The target is a NUDIX hydrolase from Nocardioides.

Target sequence: MDFDTRLAAYAVIVDTHDRVLLVLGNEDDLWALPGGGVDLDETAAAGLVRELREETGYDVEPGILLGVDTEVVTGADRLVDRSRPLKHVRVVHEATIVAGKLTHEVDGTTDEARWVPLSQVDTLPRLGHVDTALAWWREYWGA

Starting minibinder sequence: MRLRVVVEERDGRELYKIIDENGNVLMASTQPLDIGTVIRVRYKDEKFRARVVEDGEETILERVN

Co-folded model of the target and the binder:
């Protein structure tokens, strides 16, 4: 059986005020963890740092591995090759902001990244990996 | 252990960082850390709670028992 595999890395970044950094999807208007595809010539950690800089403007240090999740994407949901299933592998780390600033205004005309109180995440339209990753984060911290 | 709270300003934006003695950043926030606030910390593979306190002219974390 032939299928494609895509490796992606995402970050759970919770600040000292119990807010999590989320990014808004441009095409689906769903909130997601910051991160993305890992290129062939980089580690998952390096890819995570690169994607965080691109999406949020922050420099980050990847921390503890929270978990690895997989999903099979088939047929109609594939954009490029609808005849081949895709196994999406998501590596999720906790990460820490070490420098930088948010590149887009919160609540402005461009709202690409936002600090969201953990208590309010359930009010946002969001990808399922957000809930999965936050469950791992809460288990790690005993929260 | 000496964990300090420092502020970094860039283009009118503040980042409040918790740093160790070597300058490694453990956590950060875009909002100030008030004296008395208790936060969760991971440092050198240990998880604990700590309170923001003043120690002279510095702001530091004091581990909560």
């Amino acid at each position: 059986m032939d299928f494609d595999t895509r490796l992606a890395a995402y970050a759970v970044i919770v600040d000292t005020h119990d807010r999590v950094l989320l990014v808004l999807g441009n095409e689906d208007d769903l909130w997601a963890l910051p991160g993305g595809g890992v290129d062939l010539d980089e580690t998952a950690a390096a890819g995570l740092v690169r994607e965080l800089r691109e999406e949020t403007g922050y420099d980050v240090e990847p921390g503890i591995l929270l978990g690895v999740d997989t999903e099979v994407v088939t047929g109609a949901d594939r954009l490029v090759d609808r005849s081949r299933p895709l196994k999406h592998v998501r590596v999720v780390h906790e990460a820490t902001i070490v420098a930088g600033k948010l590149t887009h205004e919160v609540d402005g005309t461009t709202d690409e990244a936002r600090w969201v109180p953990l208590s309010q995440v359930d009010t946002l339209p969001r990808l399922g990996h957000v809930d999965t990753a936050l469950a791992w984060w809460r288990e790690y911290w005993g929260a | 252990m000496r964990l300090r709270v420092v502020v970094e300003e860039r283009d009118g934006r503040e980042l409040y960082k918790i740093i160790d003695e070597n300058g490694n950043v453990l956590m950060a926030s875009t909002q100030p850390l008030d004296i008395g606030t208790v936060i969760r910390v991971r440092y050198k593979d240990e998880k604990f709670r700590a309170r923001v306190v003043e120690d002279g002219e510095e702001t530091i974390l004091e581990r909560v028992n």

All structures and outcomes here are computed rather than measured, so they are plausible predictions that still await testing.

## Mutant 1: p.Lys47Ile

In the starting binder, Lys47 on strand 5 lies against target Tyr140 and Trp141 and hydrogen-bonds to the Tyr140 backbone. With isoleucine there, the modelled interface deteriorates sharply. The binder can no longer be placed reliably, perhaps because a short, branched side chain offers neither lysine's reach along the aromatic rings nor its hydrogen-bonding tip.

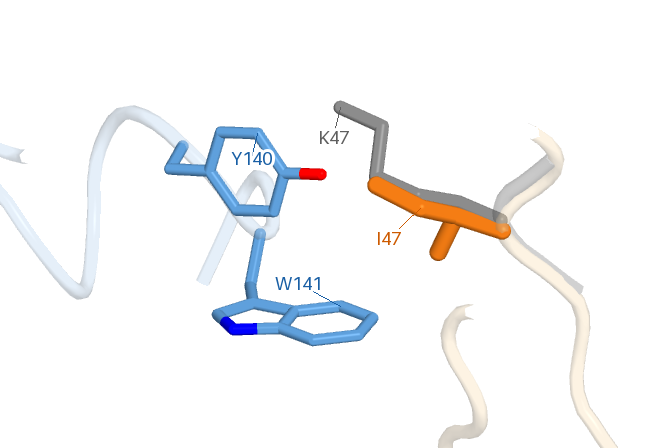
The p.Lys47Ile change laid onto the earlier pose, with the old side chain gray, the new one orange, and target Tyr140 and Trp141 blue. Dashes in these pictures mark polar contacts in a single prediction; a bond that most other predictions lack is treated as absent in the text.

## Mutant 2: p.Leu15Val+p.Arg42Asn

Two binder side chains shorten. Leu15 on strand 2 contacts target Ile97 and Ala99, while Arg42 on strand 4 rests against target Ile64, Tyr140 and Trp141 and forms a salt bridge with Glu94. The pair is expected to hurt, and the starting design stays. No dependable binding geometry emerges. Lost reach or lost charge could be responsible, but the two changes cannot be separated.

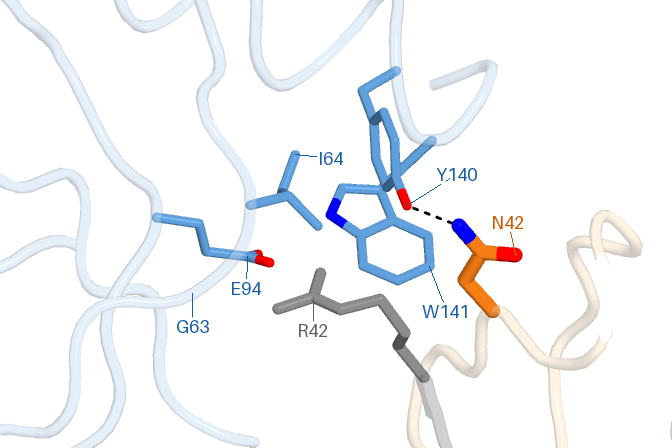
The p.Arg42Asn change near target Ile64, Glu94, Tyr140 and Trp141.

## Mutant 3: p.Ser29Thr

Binder Ser29 on strand 3 hydrogen-bonds to target Asp15 and His17. With threonine the modelled interface improves, making this the best design so far. Thr29 gives up both bonds and only grazes target Ile97 as the binder shifts. Binder Met27 and the Ala28 backbone gain contacts with target Thr96, while binder Asp11 loses its salt bridge to target Lys101. The benefit probably comes from the new placement more than from threonine's own contacts.

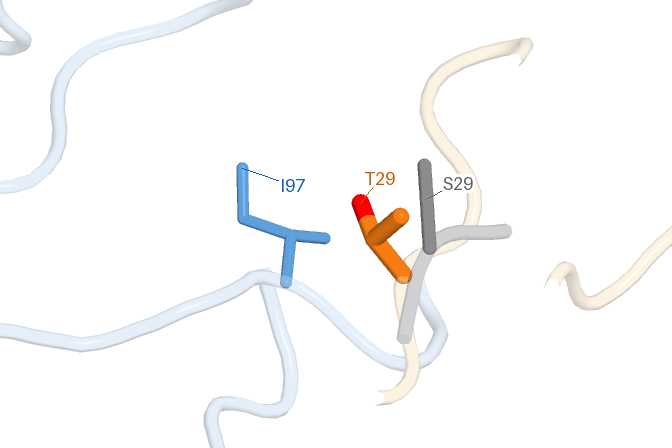
The p.Ser29Thr change beside target Ile97, with the old binder laid onto the new pose.

## Mutant 4: p.Met27Asn

Binder Met27, also on strand 3, now leans on target Thr96. Replacing it with asparagine is predicted to be harmful, so methionine stays. Asn27 hydrogen-bonds to Thr96, and binder Arg42 loses its packing against target Tyr140. In this placement, the new polar bond seems a poor trade for methionine's nonpolar contact.

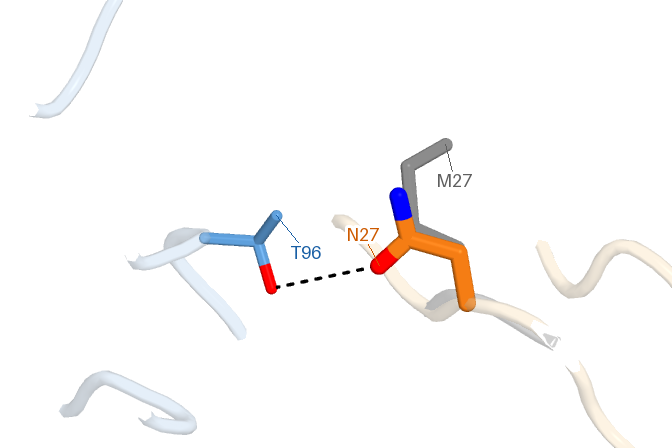
The p.Met27Asn change beside target Thr96.

## Mutant 5: p.Ala28Ser

Binder Ala28 on strand 3 hydrogen-bonds through its backbone to target Thr96. Serine is expected to help, and it joins Thr29 in the best design so far. The backbone bond persists and no new contact appears, so the contacts leave this gain unexplained.

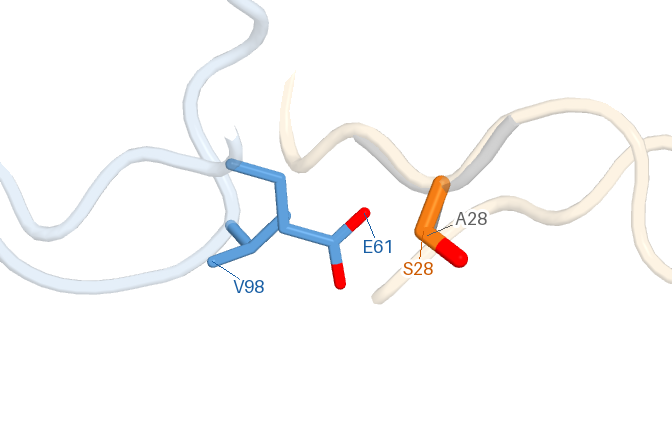
The p.Ala28Ser change with target Glu61 and Val98.

## Mutant 6: p.Ser28Arg+p.Arg42Ala

Binder Ser28 holds that backbone bond to target Thr96, and binder Arg42 currently hydrogen-bonds to target Tyr140 and contacts Trp141. After both changes, the modelled interaction gets much weaker, with no trustworthy placement. Arginine may crowd strand 3, and alanine cannot reach the aromatic pair as Arg42 does, but neither change is tested alone.

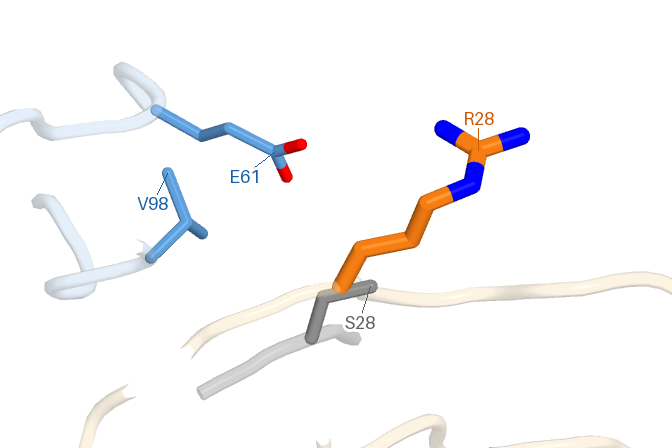
The p.Ser28Arg change laid onto the earlier pose, with target Glu61 and Val98.

## Mutant 7: p.Thr29Ser

Binder Thr29, which only brushes target Ile97, returns to serine while Ser28 stays. This is predicted to be very harmful. The binder shifts, and Ser29 again contacts target Asp15 and hydrogen-bonds to His17. Binder Arg42 regains target Ile64 and Glu94, but binder Met27 leaves target Thr96 and binder Gln31 leaves target Asp15. One reading is that methionine is poorly suited to the placement that Ser29 encourages.

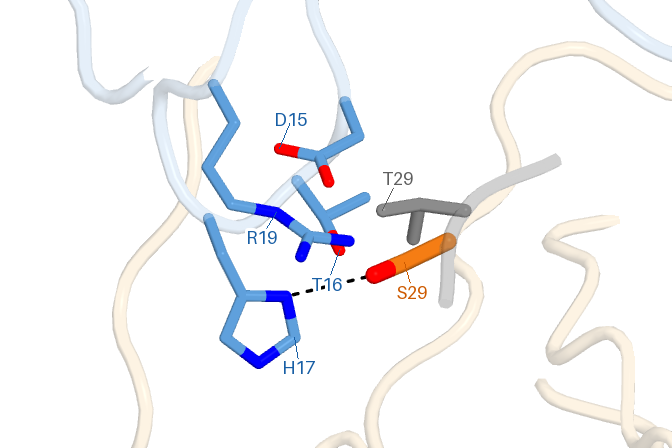
The p.Thr29Ser change near target Asp15, Thr16, His17 and Arg19, with the old binder laid onto the new pose.

## Mutant 8: p.Met27Asn

Asparagine again replaces binder Met27 against target Thr96, this time alongside both Ser28 and Thr29. The modelled interface deteriorates, and the change is dropped. Asn27 makes only faint contact with Thr96, suggesting that the longer methionine fills this spot better while Thr29 is present.

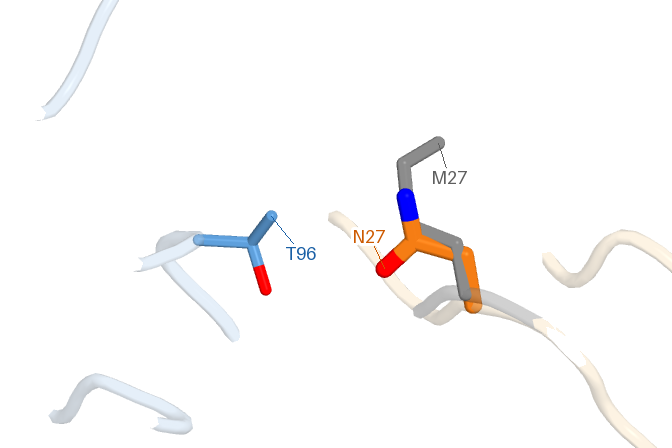
The p.Met27Asn change next to target Thr96.

## Mutant 9: p.Arg10Gln+p.Leu33Phe

Binder Arg10 on strand 1 has no lasting contact with the target, and binder Leu33, in a loop, skims target Thr16. Together the changes are expected to hurt badly. Gln10 stays unengaged, while Phe33 settles against Thr16. Other contacts rearrange, with binder Leu15 losing target Val98 and binder Arg42 losing target Trp141. The larger ring may disturb the fit, though the loss of Arg10 could also matter.

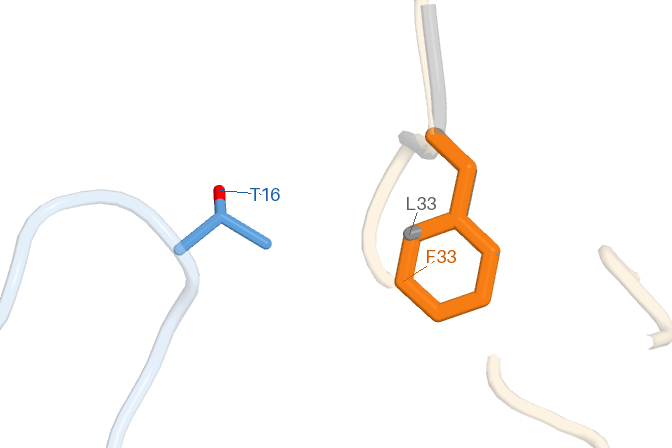
The p.Leu33Phe change beside target Thr16.

## Mutant 10: p.Met27Asn+p.Thr29Ser

Binder Met27 rests on target Thr96, and binder Thr29 lightly touches target Ile97. When both change, the modelled interaction gets much stronger. The best design so far now carries Asn27, Ser28 and Ser29.

The binder shifts so that Asn27 hydrogen-bonds to the backbone of target Val14 and nestles against Asp15 and Thr16. Ser29 bonds to target Asp15 and His17, and binder Asp11 and Arg13 regain target Lys101, while the Ser28 backbone releases target Thr96.

Each change alone is predicted to be harmful in mutants 7 and 8, so their effects depend on each other. Ser29 probably favors a placement near the target's Val14 to His17 segment, where asparagine's amide finds a backbone partner that methionine cannot use.

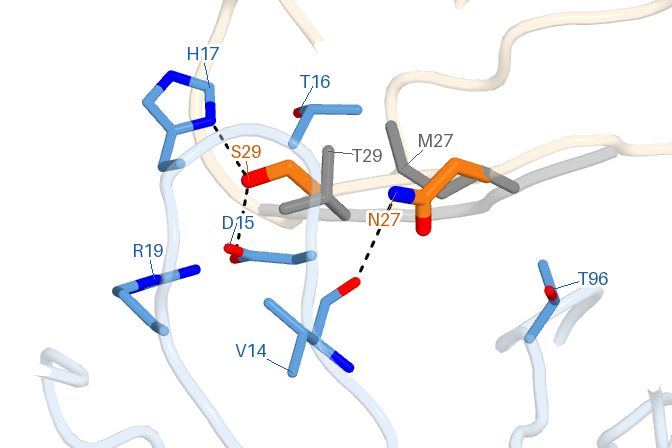
The p.Met27Asn+p.Thr29Ser changes near target Val14, Asp15, Thr16, His17 and Thr96, with the old binder laid onto the new pose.

## Mutant 11: p.Gln31Asp+p.Arg42Phe

Binder loop residue Gln31 lies against target His17 and Arg19, while binder Arg42 spans target Ile64, Tyr140 and Trp141 and pairs with Glu94. The modelled interface deteriorates greatly with these replacements, and the binder's position becomes uncertain. Phenylalanine cannot keep the salt bridge, and aspartate is shorter than glutamine, so either could contribute.

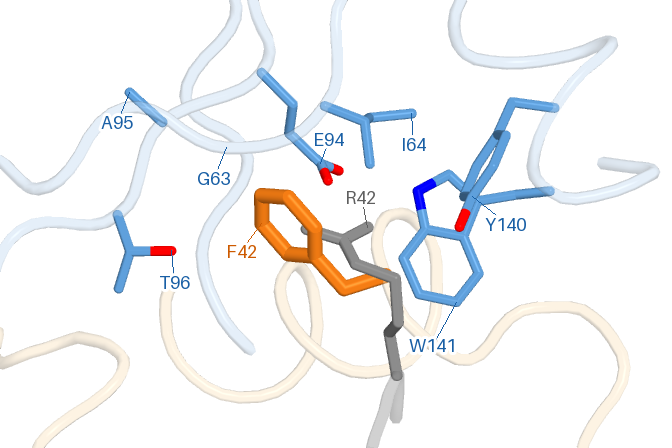
The p.Arg42Phe change laid onto the earlier pose, near target Ile64, Glu94, Tyr140 and Trp141.

## Mutant 12: p.Leu15Phe+p.Lys17Glu

On binder strand 2, Leu15 contacts target Ile97 and Ala99, and Lys17 hydrogen-bonds to the backbone of target Val98. The combination is predicted to be highly harmful and yields no reliable complex. Glutamate cannot donate lysine's hydrogen bond, and phenylalanine may be too bulky, but their shares of the loss are unknown.

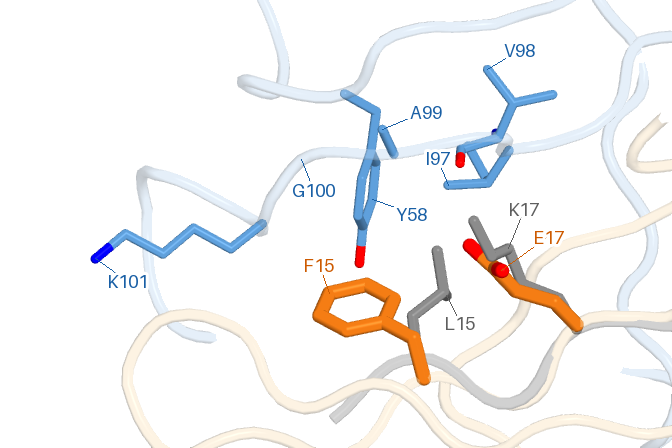
The p.Leu15Phe+p.Lys17Glu changes laid onto the earlier pose, near target Tyr58, Ile97, Val98, Ala99 and Lys101.

## Mutant 13: p.Leu26Glu

Binder Leu26 on strand 3 makes only marginal contact with target Thr96. Glutamate here is expected to hurt considerably. Its own contact is equally marginal, while binder Arg42 loses target Ile64 and gains a hydrogen bond to Tyr140. These small differences hardly explain the result; leucine may instead support the binder's own fold.

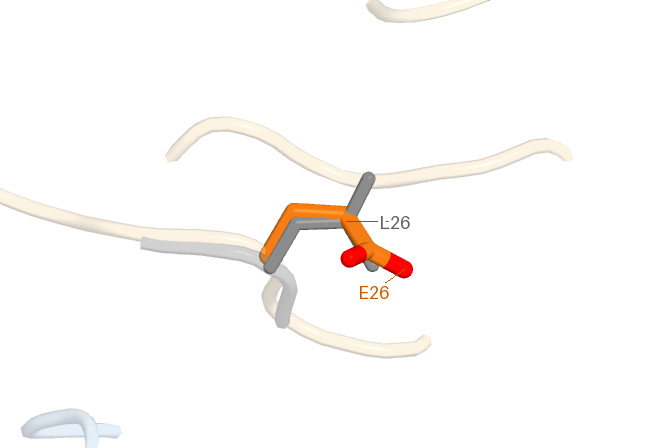
The p.Leu26Glu change, with no target residue close enough to be drawn.

## Mutant 14: p.Asp11Asn

Asp11, in a binder loop, forms a salt bridge with target Lys101. With neutral asparagine, the modelled interaction gets far weaker. Asn11 finds no stable partner and the binder shifts, separating its Arg13 from target Lys101 and its Leu15 from target Ile97 and Ala99. New hydrogen bonds to target Thr96 and Ile97 do not compensate. Because the side chain's size hardly changes, the negative charge probably anchors this end of the interface.

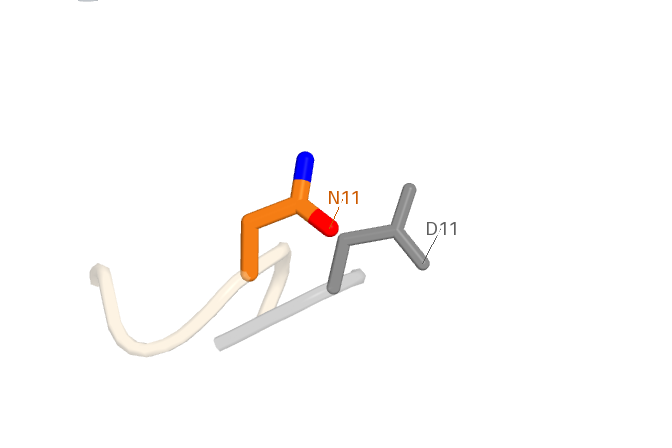
The p.Asp11Asn change, with the old binder laid onto the new pose and no target residue near enough to show.

## Mutant 15: p.Val25Gln

Binder loop residue Val25 sits against target Val98. The modelled interface deteriorates when it becomes glutamine. Gln25 keeps that contact and adds a hydrogen bond to the backbone of target Ile97, but binder Leu15 trades target Ala99 for Val98, and binder Arg42 loses target Ile64. The extra bond may not repay those adjustments and the cost of taking an amide out of water.

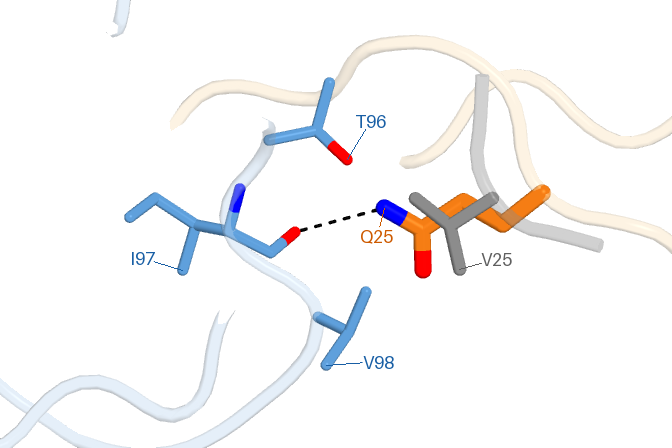
The p.Val25Gln change beside target Thr96, Ile97 and Val98.

## Mutant 16: p.Arg42Tyr

Tyrosine replaces binder Arg42, the partner of target Ile64, Glu94, Tyr140 and Trp141. This single change is predicted to be very harmful. Tyr42 retains only the Trp141 contact. The site appears to favor arginine's combination of a flexible stem along nonpolar side chains and a positive tip for Glu94, which also fits the losses in mutants 2, 6 and 11.

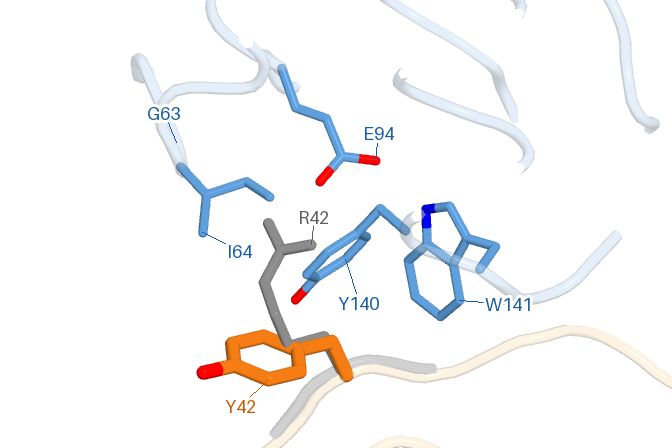
The p.Arg42Tyr change among target Ile64, Glu94, Tyr140 and Trp141.

## Mutant 17: p.Val25Ser+p.Leu33Thr

Two binder loop residues become smaller and polar: Val25, against target Val98, and Leu33, against target Thr16 and His17. The modelled interaction gets weaker. Both replacements only skim those partners, and binder Leu15 loses target Ala99. Reduced nonpolar contact probably outweighs gains such as a hydrogen bond from binder Ser29 to target Arg19, though neither change is isolated.

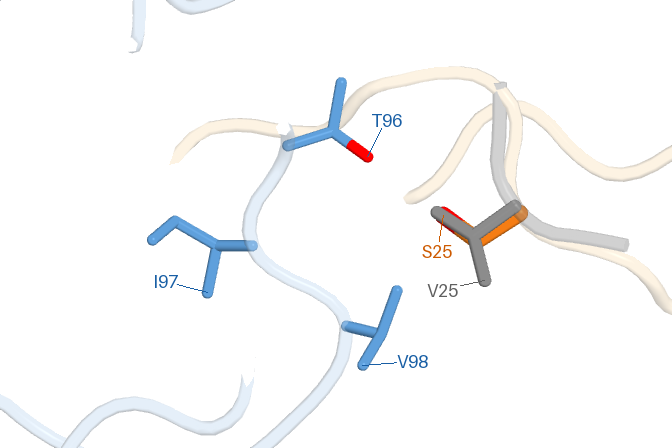
The p.Val25Ser change beside target Thr96, Ile97 and Val98.

## Mutant 18: p.Glu8Gln

Binder Glu8 on strand 1 just reaches target Val98. Glutamine is predicted to be harmless but brings no clear gain, so Glu8 stays. The contact remains slight, suggesting that this peripheral charge matters little.

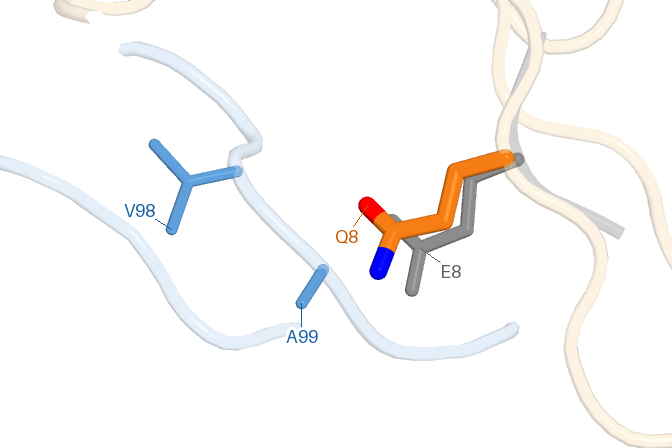
The p.Glu8Gln change near target Val98 and Ala99.

## The best design and what the predictions favor

The best design overall is mutant 10: MRLRVVVEERDGRELYKIIDENGNVLNSSTQPLDIGTVIRVRYKDEKFRARVVEDGEETILERVN

It differs from the start by p.Met27Asn+p.Ala28Ser, since position 29 has returned to serine. Its modelled interface is much improved over the start and is predicted with confidence.

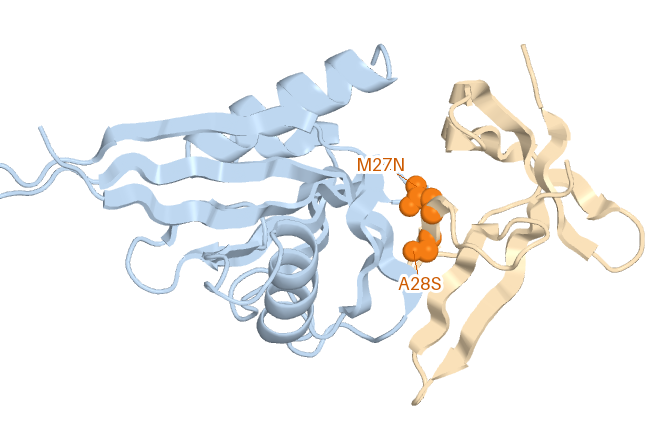
The whole final complex, with the target pale blue, the binder pale orange, and side chains that differ from the start as orange spheres.

Along the target's Val14 to His17 segment, the predictions favor small, polar binder side chains, with Asn27 and Ser29 kept together. Between them, Ser28 forms a backbone-to-backbone hydrogen bond with target Thr16 and also bonds to the backbone of target Ile97, although its separate benefit is seen only alongside Thr29. These positions are best varied jointly, because position 29 appears to steer where position 27 lands.

At target Tyr140 and Trp141, the predictions favor the long, positively charged binder residues Arg42 and Lys47, with Arg42 also pairing with target Glu94. Opposite target Lys101, they favor an acidic residue at binder position 11. Nonpolar Val25 suits target Val98, and binder Leu26 is worth keeping despite its slight contact. Support for binder Leu15, Lys17, Gln31 and Leu33 is less direct, since each is changed only in a pair.

The predictions argue against neutralizing binder Asp11, putting short or aromatic residues at 42, isoleucine at 47 or glutamate at 26, and making position 25 polar. An added hydrogen bond is not expected to help automatically, as it can come at the expense of contacts elsewhere on the interface.